Minibinder design against a carboxymuconolactone decarboxylase family protein

The target is a carboxymuconolactone decarboxylase family protein from Alphaproteobacteria.

Target sequence: MRMDITRLAPDAYRHLLQFEQAIAGKLDKKLYHLIKLRASQINGCAFCIGMHSDEALRDGDTAERLLLLDAWHESSAFSEKERAALEWVEEVTLIADSHASKEAFDGLKRFFSEEEVAYLTLAAAAINTWNRIAISSRAQYDREQFRQRLGETKVAEPA

Starting binder sequence: DDDEKVEFAKEMLEFIIELVDEVNADGDDNTVGQEEIVRYFEMFYGNVVDDEDVEELFEKLLRRIR

In silico complex, binder last:
């Protein structure tokens, strides 16, 4: 760990946790994991890629679909609603280049309420914040250790 | 140095437990957010969760989100 933000700035870190709690659960769970995984791929955050791929798999997504996510434009594995959200999350992630275009924003209106669009935008901002913290701190993902500590969560045993 | 990190972990877990208790008291179904908060805690404190006092609080938290 390069930098321990929780020791050096605990109050600010607690507010990040409260922010995450306030936005989680406001969107469809499968979509929520998908957009957070996509942003993490774009930013190259290994911790968050590991975390959100595990969450997506536990909540019913498939490894095949998640491997295709990096190329979602060229894949029929994603619904029109999912594609609208992915386009938006990519533009919010790459905001310095995209400026969150009118086309992407208008594309959301076909599938999402105004409230859902607000939460999609906040979720994109939140995951980008976590990506930046994890990368700059050199956080390391330990899938085996995290699964053991959440051992009573539903993880399907292979047959 | 490890003792200081253990104390910060305990304080952070006590905060997270209170946060989870507030959400659960409201009847809000936010299991996704609660599991993610556990992972974000482990991002920084995963190396001290084996400390006896930290482990006790961590297990207390896990029982609340199961």
């Amino acid at each position: 760990m390069r930098m321990d933000i929780t020791r050096l700035a605990p109050d600010a870190y607690r507010h990040l946790l409260q922010f995450e709690q306030a936005i989680a659960g406001k969107l469809d769970k499968k979509l929520y994991h998908l957009i957070k995984l996509r942003a993490s791929q774009i930013n190259g955050c290994a911790f968050c890629i590991g975390m959100h791929s595990d969450e997506a798999l536990r909540d019913g997504d498939t490894a095949e679909r998640l491997l295709l996510l990096d190329a979602w434009h060229e894949s029929s594995a994603f619904s029109e609603k999912e594609r609208a959200a992915l386009e938006w999350v990519e533009e919010v992630t790459l905001i310095a280049d995209s400026h969150a275009s009118k086309e992407a924003f208008d594309g959301l209106k076909r599938f999402f309420s105004e409230e859902e669009v607000a939460y999609l935008t906040l979720a994109a901002a939140a995951i980008n914040t976590w990506n930046r913290i994890a990368i700059s701190s050199r956080a390391q993902y330990d899938r085996e250790q995290f699964r053991q500590r959440l051992g009573e969560t539903k993880v399907a045993e292979p047959a | 140095d490890d003792d200081e990190k253990v104390e910060f972990a305990k304080e952070m877990l006590e905060f997270i437990i209170e946060l989870v208790d507030e959400v659960n008291a409201d009847g809000d179904d936010n299991t996704v957010g609660q599991e993610e908060i556990v992972r974000y805690f482990e991002m920084f404190y995963g190396n001290v969760v084996d400390d006896e006092d930290v482990e006790e609080l961590f297990e207390k938290l896990l029982r609340r989100i199961r």

All structures and effects on binding here are a prediction model's best guesses, and none has been measured.

Trial 1 changes the binder's E to L at position 4 and Y to E at position 40. E4 only grazes target R7, while Y40, in the second helix, rests against target E20, M51 and W130 and hydrogen-bonds through its backbone to target Y13. The pair is predicted to worsen binding greatly, and the starting design remains the running best. The model cannot place this variant with any confidence. Replacing an aromatic ring with an acid beside target E20 is the likelier cause, though the mutations are not tested separately.

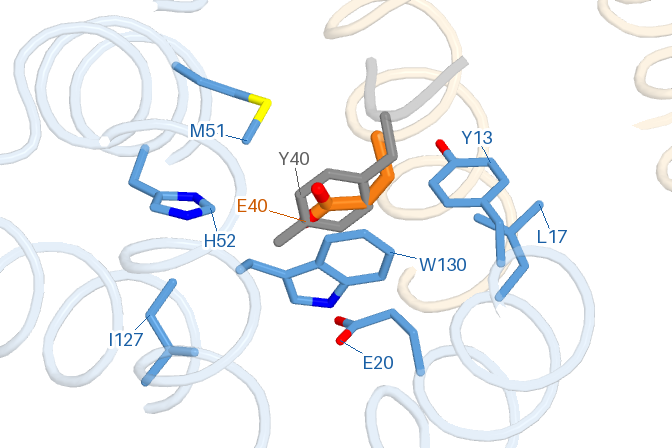
Y to E at position 40 near target Y13, E20, M51 and W130, with the old side chain gray, the new one orange and target residues blue. Here and below, any dashes link polar atoms that lie close in one sampled model; the discussion ignores those that don't recur across predictions.

Trial 2 changes E to R at position 35, in the second helix, where the glutamate hardly reaches target R58. Predicted affinity rises, and the variant becomes the running best. R35 forms salt bridges with target E55 and D59 and lies against target E55 and R58. Pairing with the acids apparently outweighs the like charge of R58.

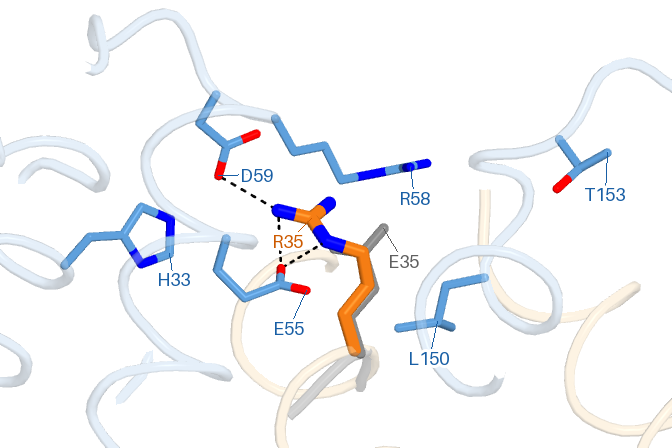
E to R at position 35, with target E55, R58 and D59.

Trial 3 changes F to S at position 8, in the first helix, where the ring leans on target R7. Modelled engagement of the target strengthens, and the serine is carried forward. S8 itself only brushes target T6, but binder K5 gains a hydrogen bond to that threonine and binder R35 now meets target L150. Removing the ring may let the binder settle more comfortably.

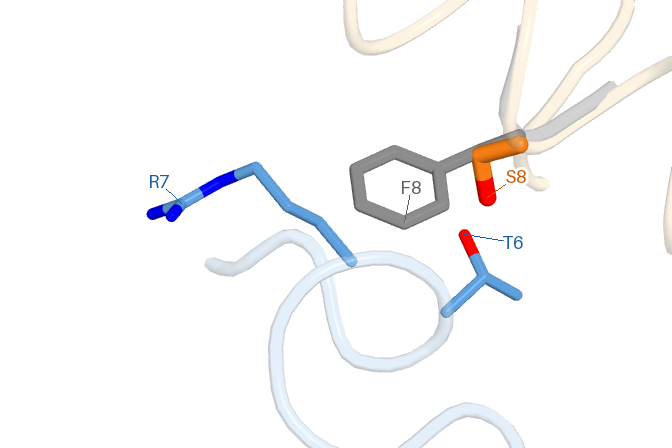
F to S at position 8, with target T6 and R7.

Trial 4 changes L to M at position 19 and G to N at position 46. L19, in the first helix, touches target Q18 and Q21, and G46, in the loop after the second helix, has a backbone hydrogen bond to target R149. Predicted binding improves, and both mutations join the running best. M19 extends its reach to target L17, while N46 hydrogen-bonds to target Q145 and R149 and touches target F146. The flexible methionine or the polar amide could be responsible, or both.

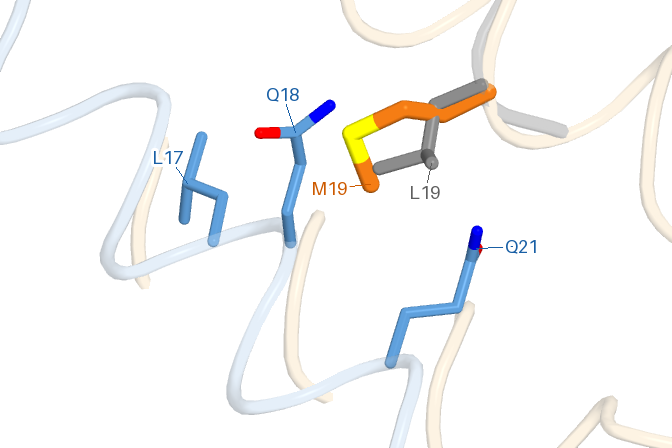
L to M at position 19, with target L17, Q18 and Q21.

Trial 5 changes V to E at position 23, R to I at position 39 and E to L at position 42. V23, in the first helix, touches target Q21. In the second helix, R39 lies against target M51, F146 and L150 and hydrogen-bonds to the F146 backbone, while E42 touches target F146 and pairs with target R149. With these mutations, computed binding improves, and all three are kept. E23 hydrogen-bonds to target Q21, I39 adds target F47 and E55 to its neighbors, and L42 sits on target F146 and R149, whose charge is now met by binder D50. Nonpolar side chains plausibly suit this oily patch, but no single mutation can be credited.

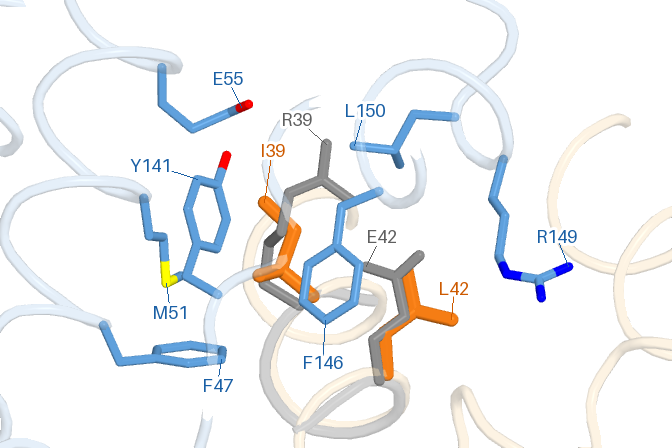
R to I at position 39 and E to L at position 42, with target F47, M51, F146, R149 and L150.

Trial 6 tries K to Q at position 5, in the first helix, where the lysine has a salt bridge with target D4 and a hydrogen bond to target T6. Binding holds steady in the model, and the running best is unchanged. Q5 finds no lasting partner, while binder Y45 picks up a hydrogen bond to target T6. The lysine's contacts seem dispensable.

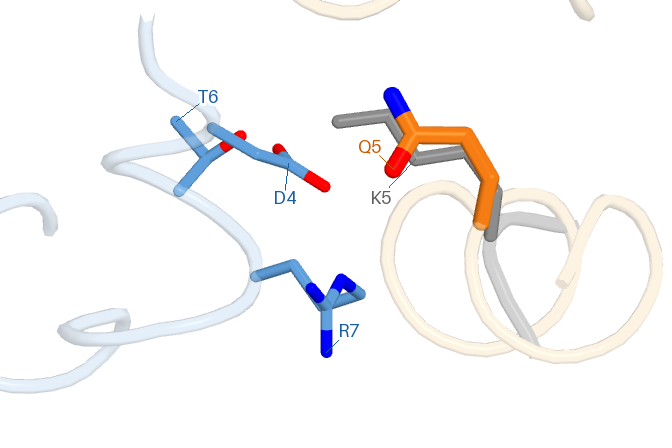
K to Q at position 5, with target D4, T6 and R7.

Trial 7 considers E to R at position 36, in the second helix. The glutamate pairs with target K36, hydrogen-bonds to target Y32 and touches target M51, though it also sits near the acidic target E20. The mutation is expected to worsen binding and is dropped. R36 forms salt bridges with target E20 and E55, but it faces the positive target K36, and binder R35 loses its own bridge to target E55. Repulsion and competition between the neighboring arginines probably cancel the gains.

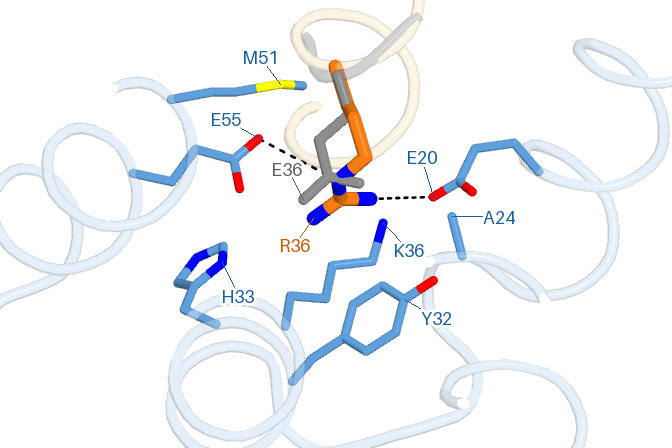
E to R at position 36, with target E20, Y32, K36 and E55.

Trial 8 changes K to R at position 5, replacing the lysine that bonds to target D4 and T6. Predicted affinity stays level, so the lysine remains. R5 keeps the salt bridge but not the hydrogen bond. Since glutamine does about as well, charge here appears to matter little.

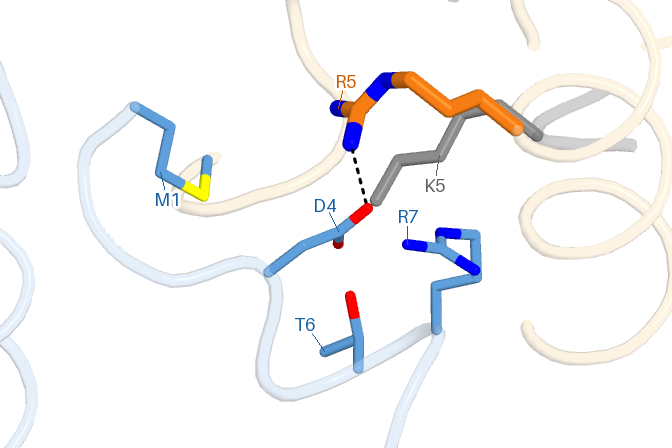
K to R at position 5, with target D4, T6 and R7.

Trial 9 changes V to Q at position 32, early in the second helix, where the valine touches target K29 and Y32. Modelled engagement is much the same, and the running best stands. Q32 keeps those neighbors and adds target H33, while binder E36 loses its hold on target Y32. The exchange may simply be an even one.

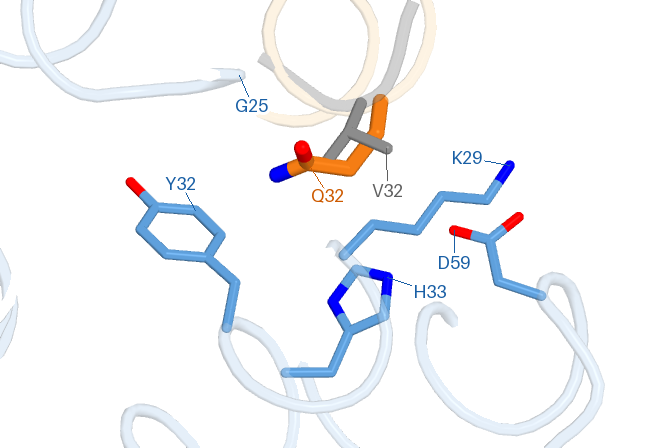
V to Q at position 32, with target K29, Y32 and H33.

Trial 10 changes N to S at position 46, where the asparagine hydrogen-bonds to target Q145 and R149 and touches target F146. Predicted binding remains comparable, and the asparagine stays. S46 retains only the contact with F146. This suggests that the amide's hydrogen bonds add little and may not explain the gain in trial 4.

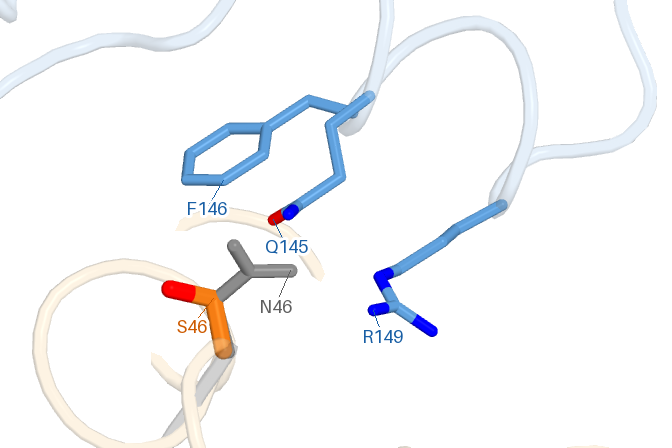
N to S at position 46, with target Q145, F146 and R149.

Trial 11 changes E to L at position 23, M to Q at position 43 and F to Y at position 58. E23 hydrogen-bonds to target Q21, M43 in the second helix nestles among target F47, A134 and A139, and F58 in the third helix rests on target R149. With this set, computed binding weakens sharply, and none of it is kept. L23 cannot make the hydrogen bond, Q43 loses target A134, and Y58 gains a hydrogen bond to the backbone of target R149. A polar amide in a nonpolar pocket is a reasonable suspect, although the other mutations may contribute.

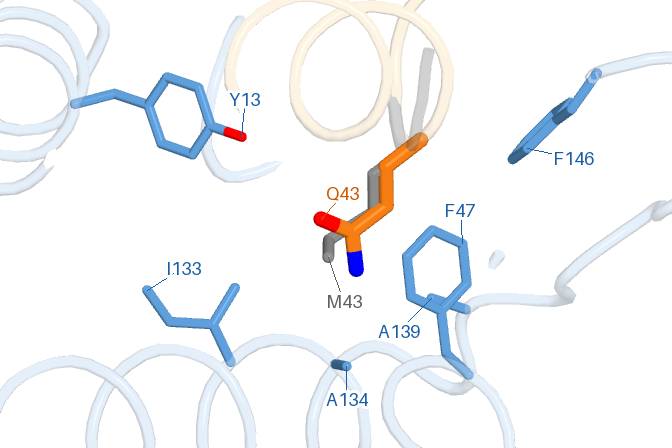
M to Q at position 43, with target F47, A134 and A139.

Trial 12 tries M to W at position 43 alone, replacing the methionine that contacts target F47, A134 and A139. Binding drops steeply in the model, so the methionine stays. W43 keeps those contacts and also reaches target W130 and I133, while binder F44 loses target S137. The ring is probably too bulky for the pocket despite its extra contacts. Together with the glutamine variant, this points to a site that needs a nonpolar side chain of moderate size.

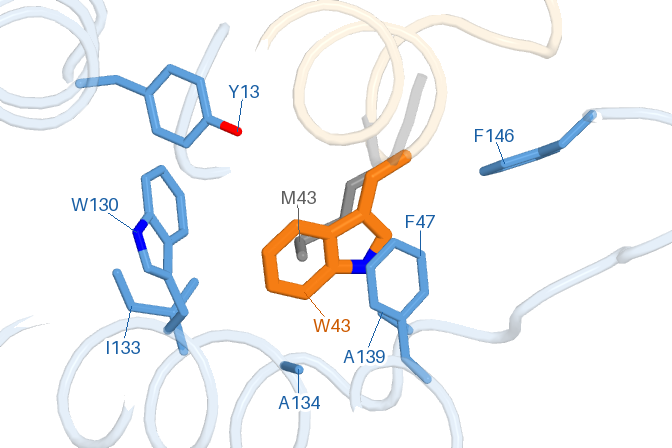
M to W at position 43, with target F47, W130, I133, A134 and A139.

Trial 13 considers R to L at position 66, the binder's C terminus, which hydrogen-bonds to the backbone of target L150. The mutation is expected to leave binding much as it is and is not adopted. L66 only skims target L150 and G151. A bond from a presumably mobile chain end seems to be worth little.

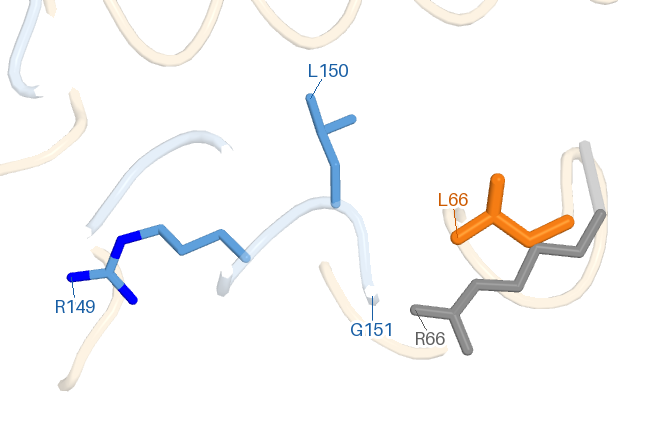
R to L at position 66, with target R149, L150 and G151.

Trial 14 changes Y to F at position 40, Y to R at position 45 and V to Y at position 49. Y40 lies against target E20, M51 and W130, Y45 ends the second helix beside target T6, and V49 in the following loop touches target R149. Predicted affinity falls a long way, and the running best stands. The binder shifts to a different pose, in which F40 and Y49 have no stable partners and R45 pairs with target D70, outside the original site. The lost hydroxyl, the added charge or the added bulk could each be to blame.

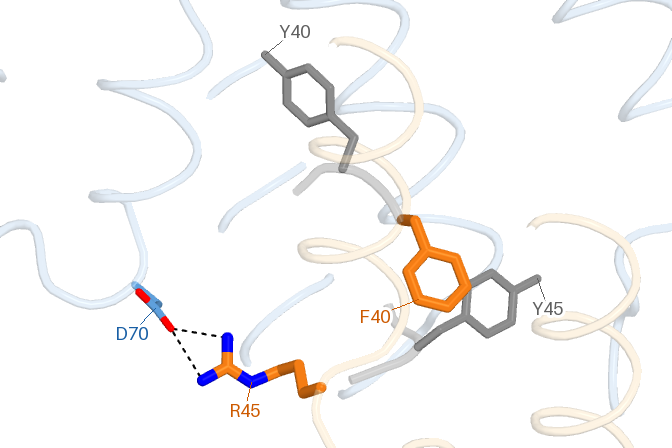
Y to F at position 40 and Y to R at position 45, with target D70 and the old binder laid onto the new pose.

Trial 15 changes M to A at position 12, F to E at position 15 and N to L at position 46. In the first helix, M12 touches target R14 and F15 covers target R14 and Q18, while N46 hydrogen-bonds to target Q145 and R149. Modelled engagement wanes, and the mutations are discarded. A12 still meets target R14, E15 bonds to target R14 and Q18, and L46 touches target Q145 and F146. Binder I16 and M19 both lose target L17. Because serine is tolerated at position 46, looser packing along the first helix seems a likelier cause than the missing amide.

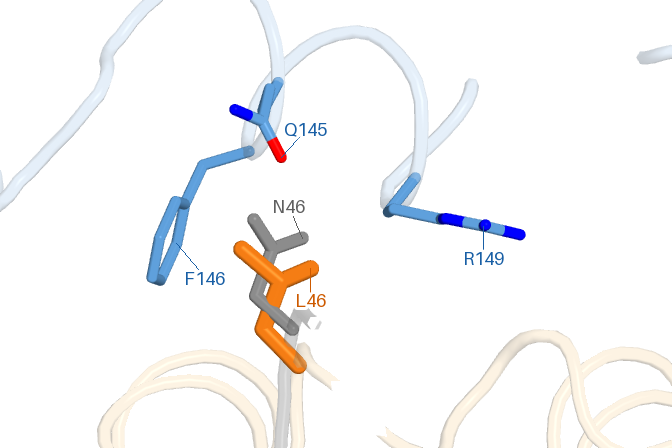
N to L at position 46, with target Q145, F146 and R149.

Trial 16 changes F to Y at position 44, Y to L at position 45 and F to H at position 58. F44, in the second helix, is enclosed by target M1, D4, I5, T6, Y13, I133 and S137. Y45 touches target T6, and F58 touches target R149. Predicted binding deteriorates badly, and the running best is retained. Y44 hydrogen-bonds to target S137 but loses target I133, L45 contacts target R149 in place of T6, and H58 bonds to the R149 backbone. A hydroxyl may fit poorly in the enclosed site, though the other two mutations also remove aromatic bulk.

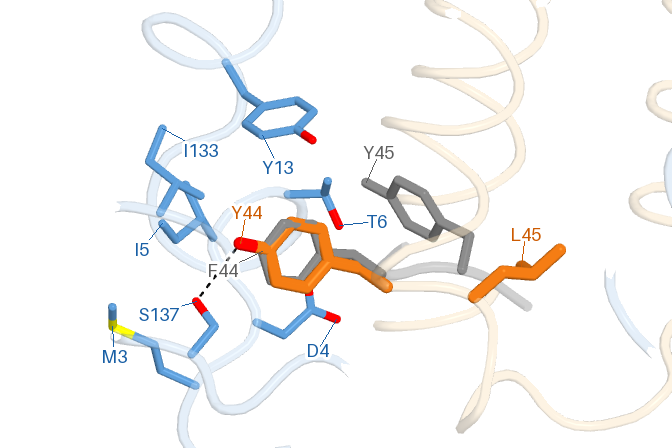
F to Y at position 44 and Y to L at position 45, with target I5, T6, Y13, I133 and S137.

Trial 17 changes V to L at position 49, the loop residue resting on target R149. With leucine, computed binding holds steady, and the valine stays. L49 makes the same contact, so the extra carbon apparently adds nothing useful.

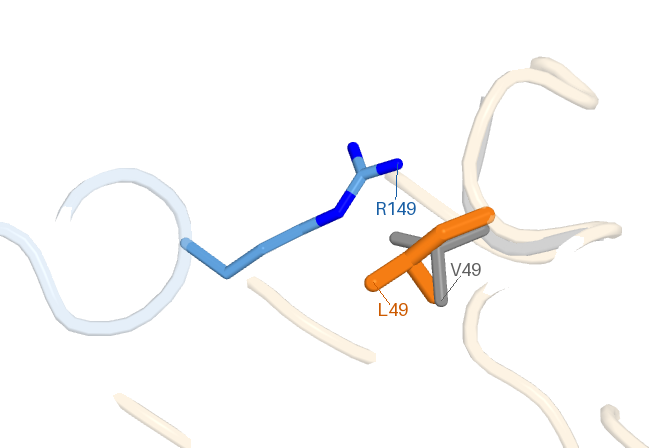
V to L at position 49, with target R149.

Trial 18 tries D to Q at position 50, where the loop aspartate forms a salt bridge with target R149. Binding is about unchanged in the model, and the running best stands. Q50 scarcely reaches the arginine. The salt bridge seems optional, perhaps because other binder residues still surround target R149.

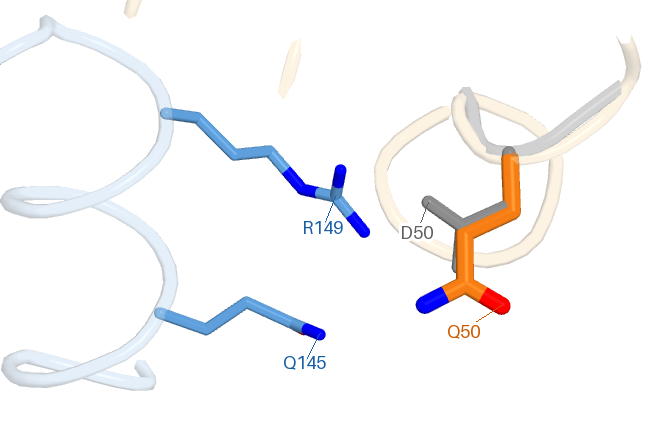
D to Q at position 50, with target Q145 and R149.

The overall best is the design from trial 5, which carries S8, M19, E23, R35, I39, L42 and N46. It is predicted to bind far better than the starting design, and the model is confident of its interface.

Final binder sequence: DDDEKVESAKEMLEFIIEMVDEENADGDDNTVGQREIVIYFLMFYNNVVDDEDVEELFEKLLRRIR

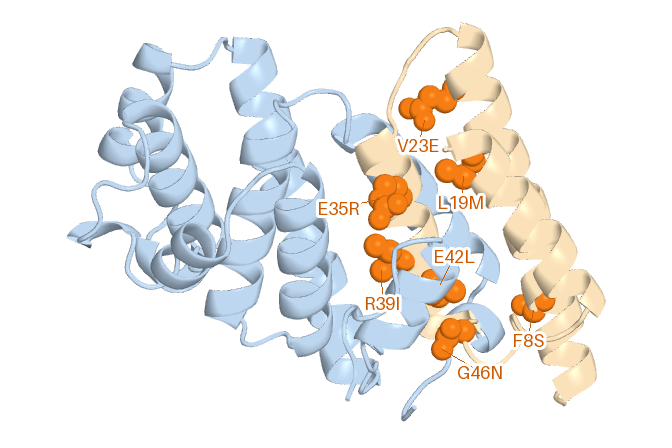
The final complex, with the target pale blue, the binder pale orange and side chains that differ from the start as orange spheres.

The predictions favor a binder whose second helix presents a closely fitted, mostly nonpolar face. That means aliphatic side chains at positions 39 and 42 against target F146 and its neighbors, methionine at 43 beside target F47, A134 and A139, tyrosine at 40 against target M51 and W130, and phenylalanine at 44 between the target's N terminus and I133. Of these, only position 43 is tested alone. Beside this face, they favor arginine at 35 for target E55 and glutamate at 36 for target K36. In the first helix, they favor serine over phenylalanine at 8 and, less certainly, M12, F15 and M19 along target R14 to Q21, with E23 bonding to target Q21.

Binder positions 5, 32, 46, 49, 50 and 66 tolerate the single substitutions tried, so their contacts look negotiable. The predictions argue against tryptophan at 43 and arginine at 36, and, on evidence from combined mutations, against a polar residue at 43 or disturbing the aromatic residues at 40, 44, 45 and 58. Extra contacts are not favored when they appear to come at the cost of fit.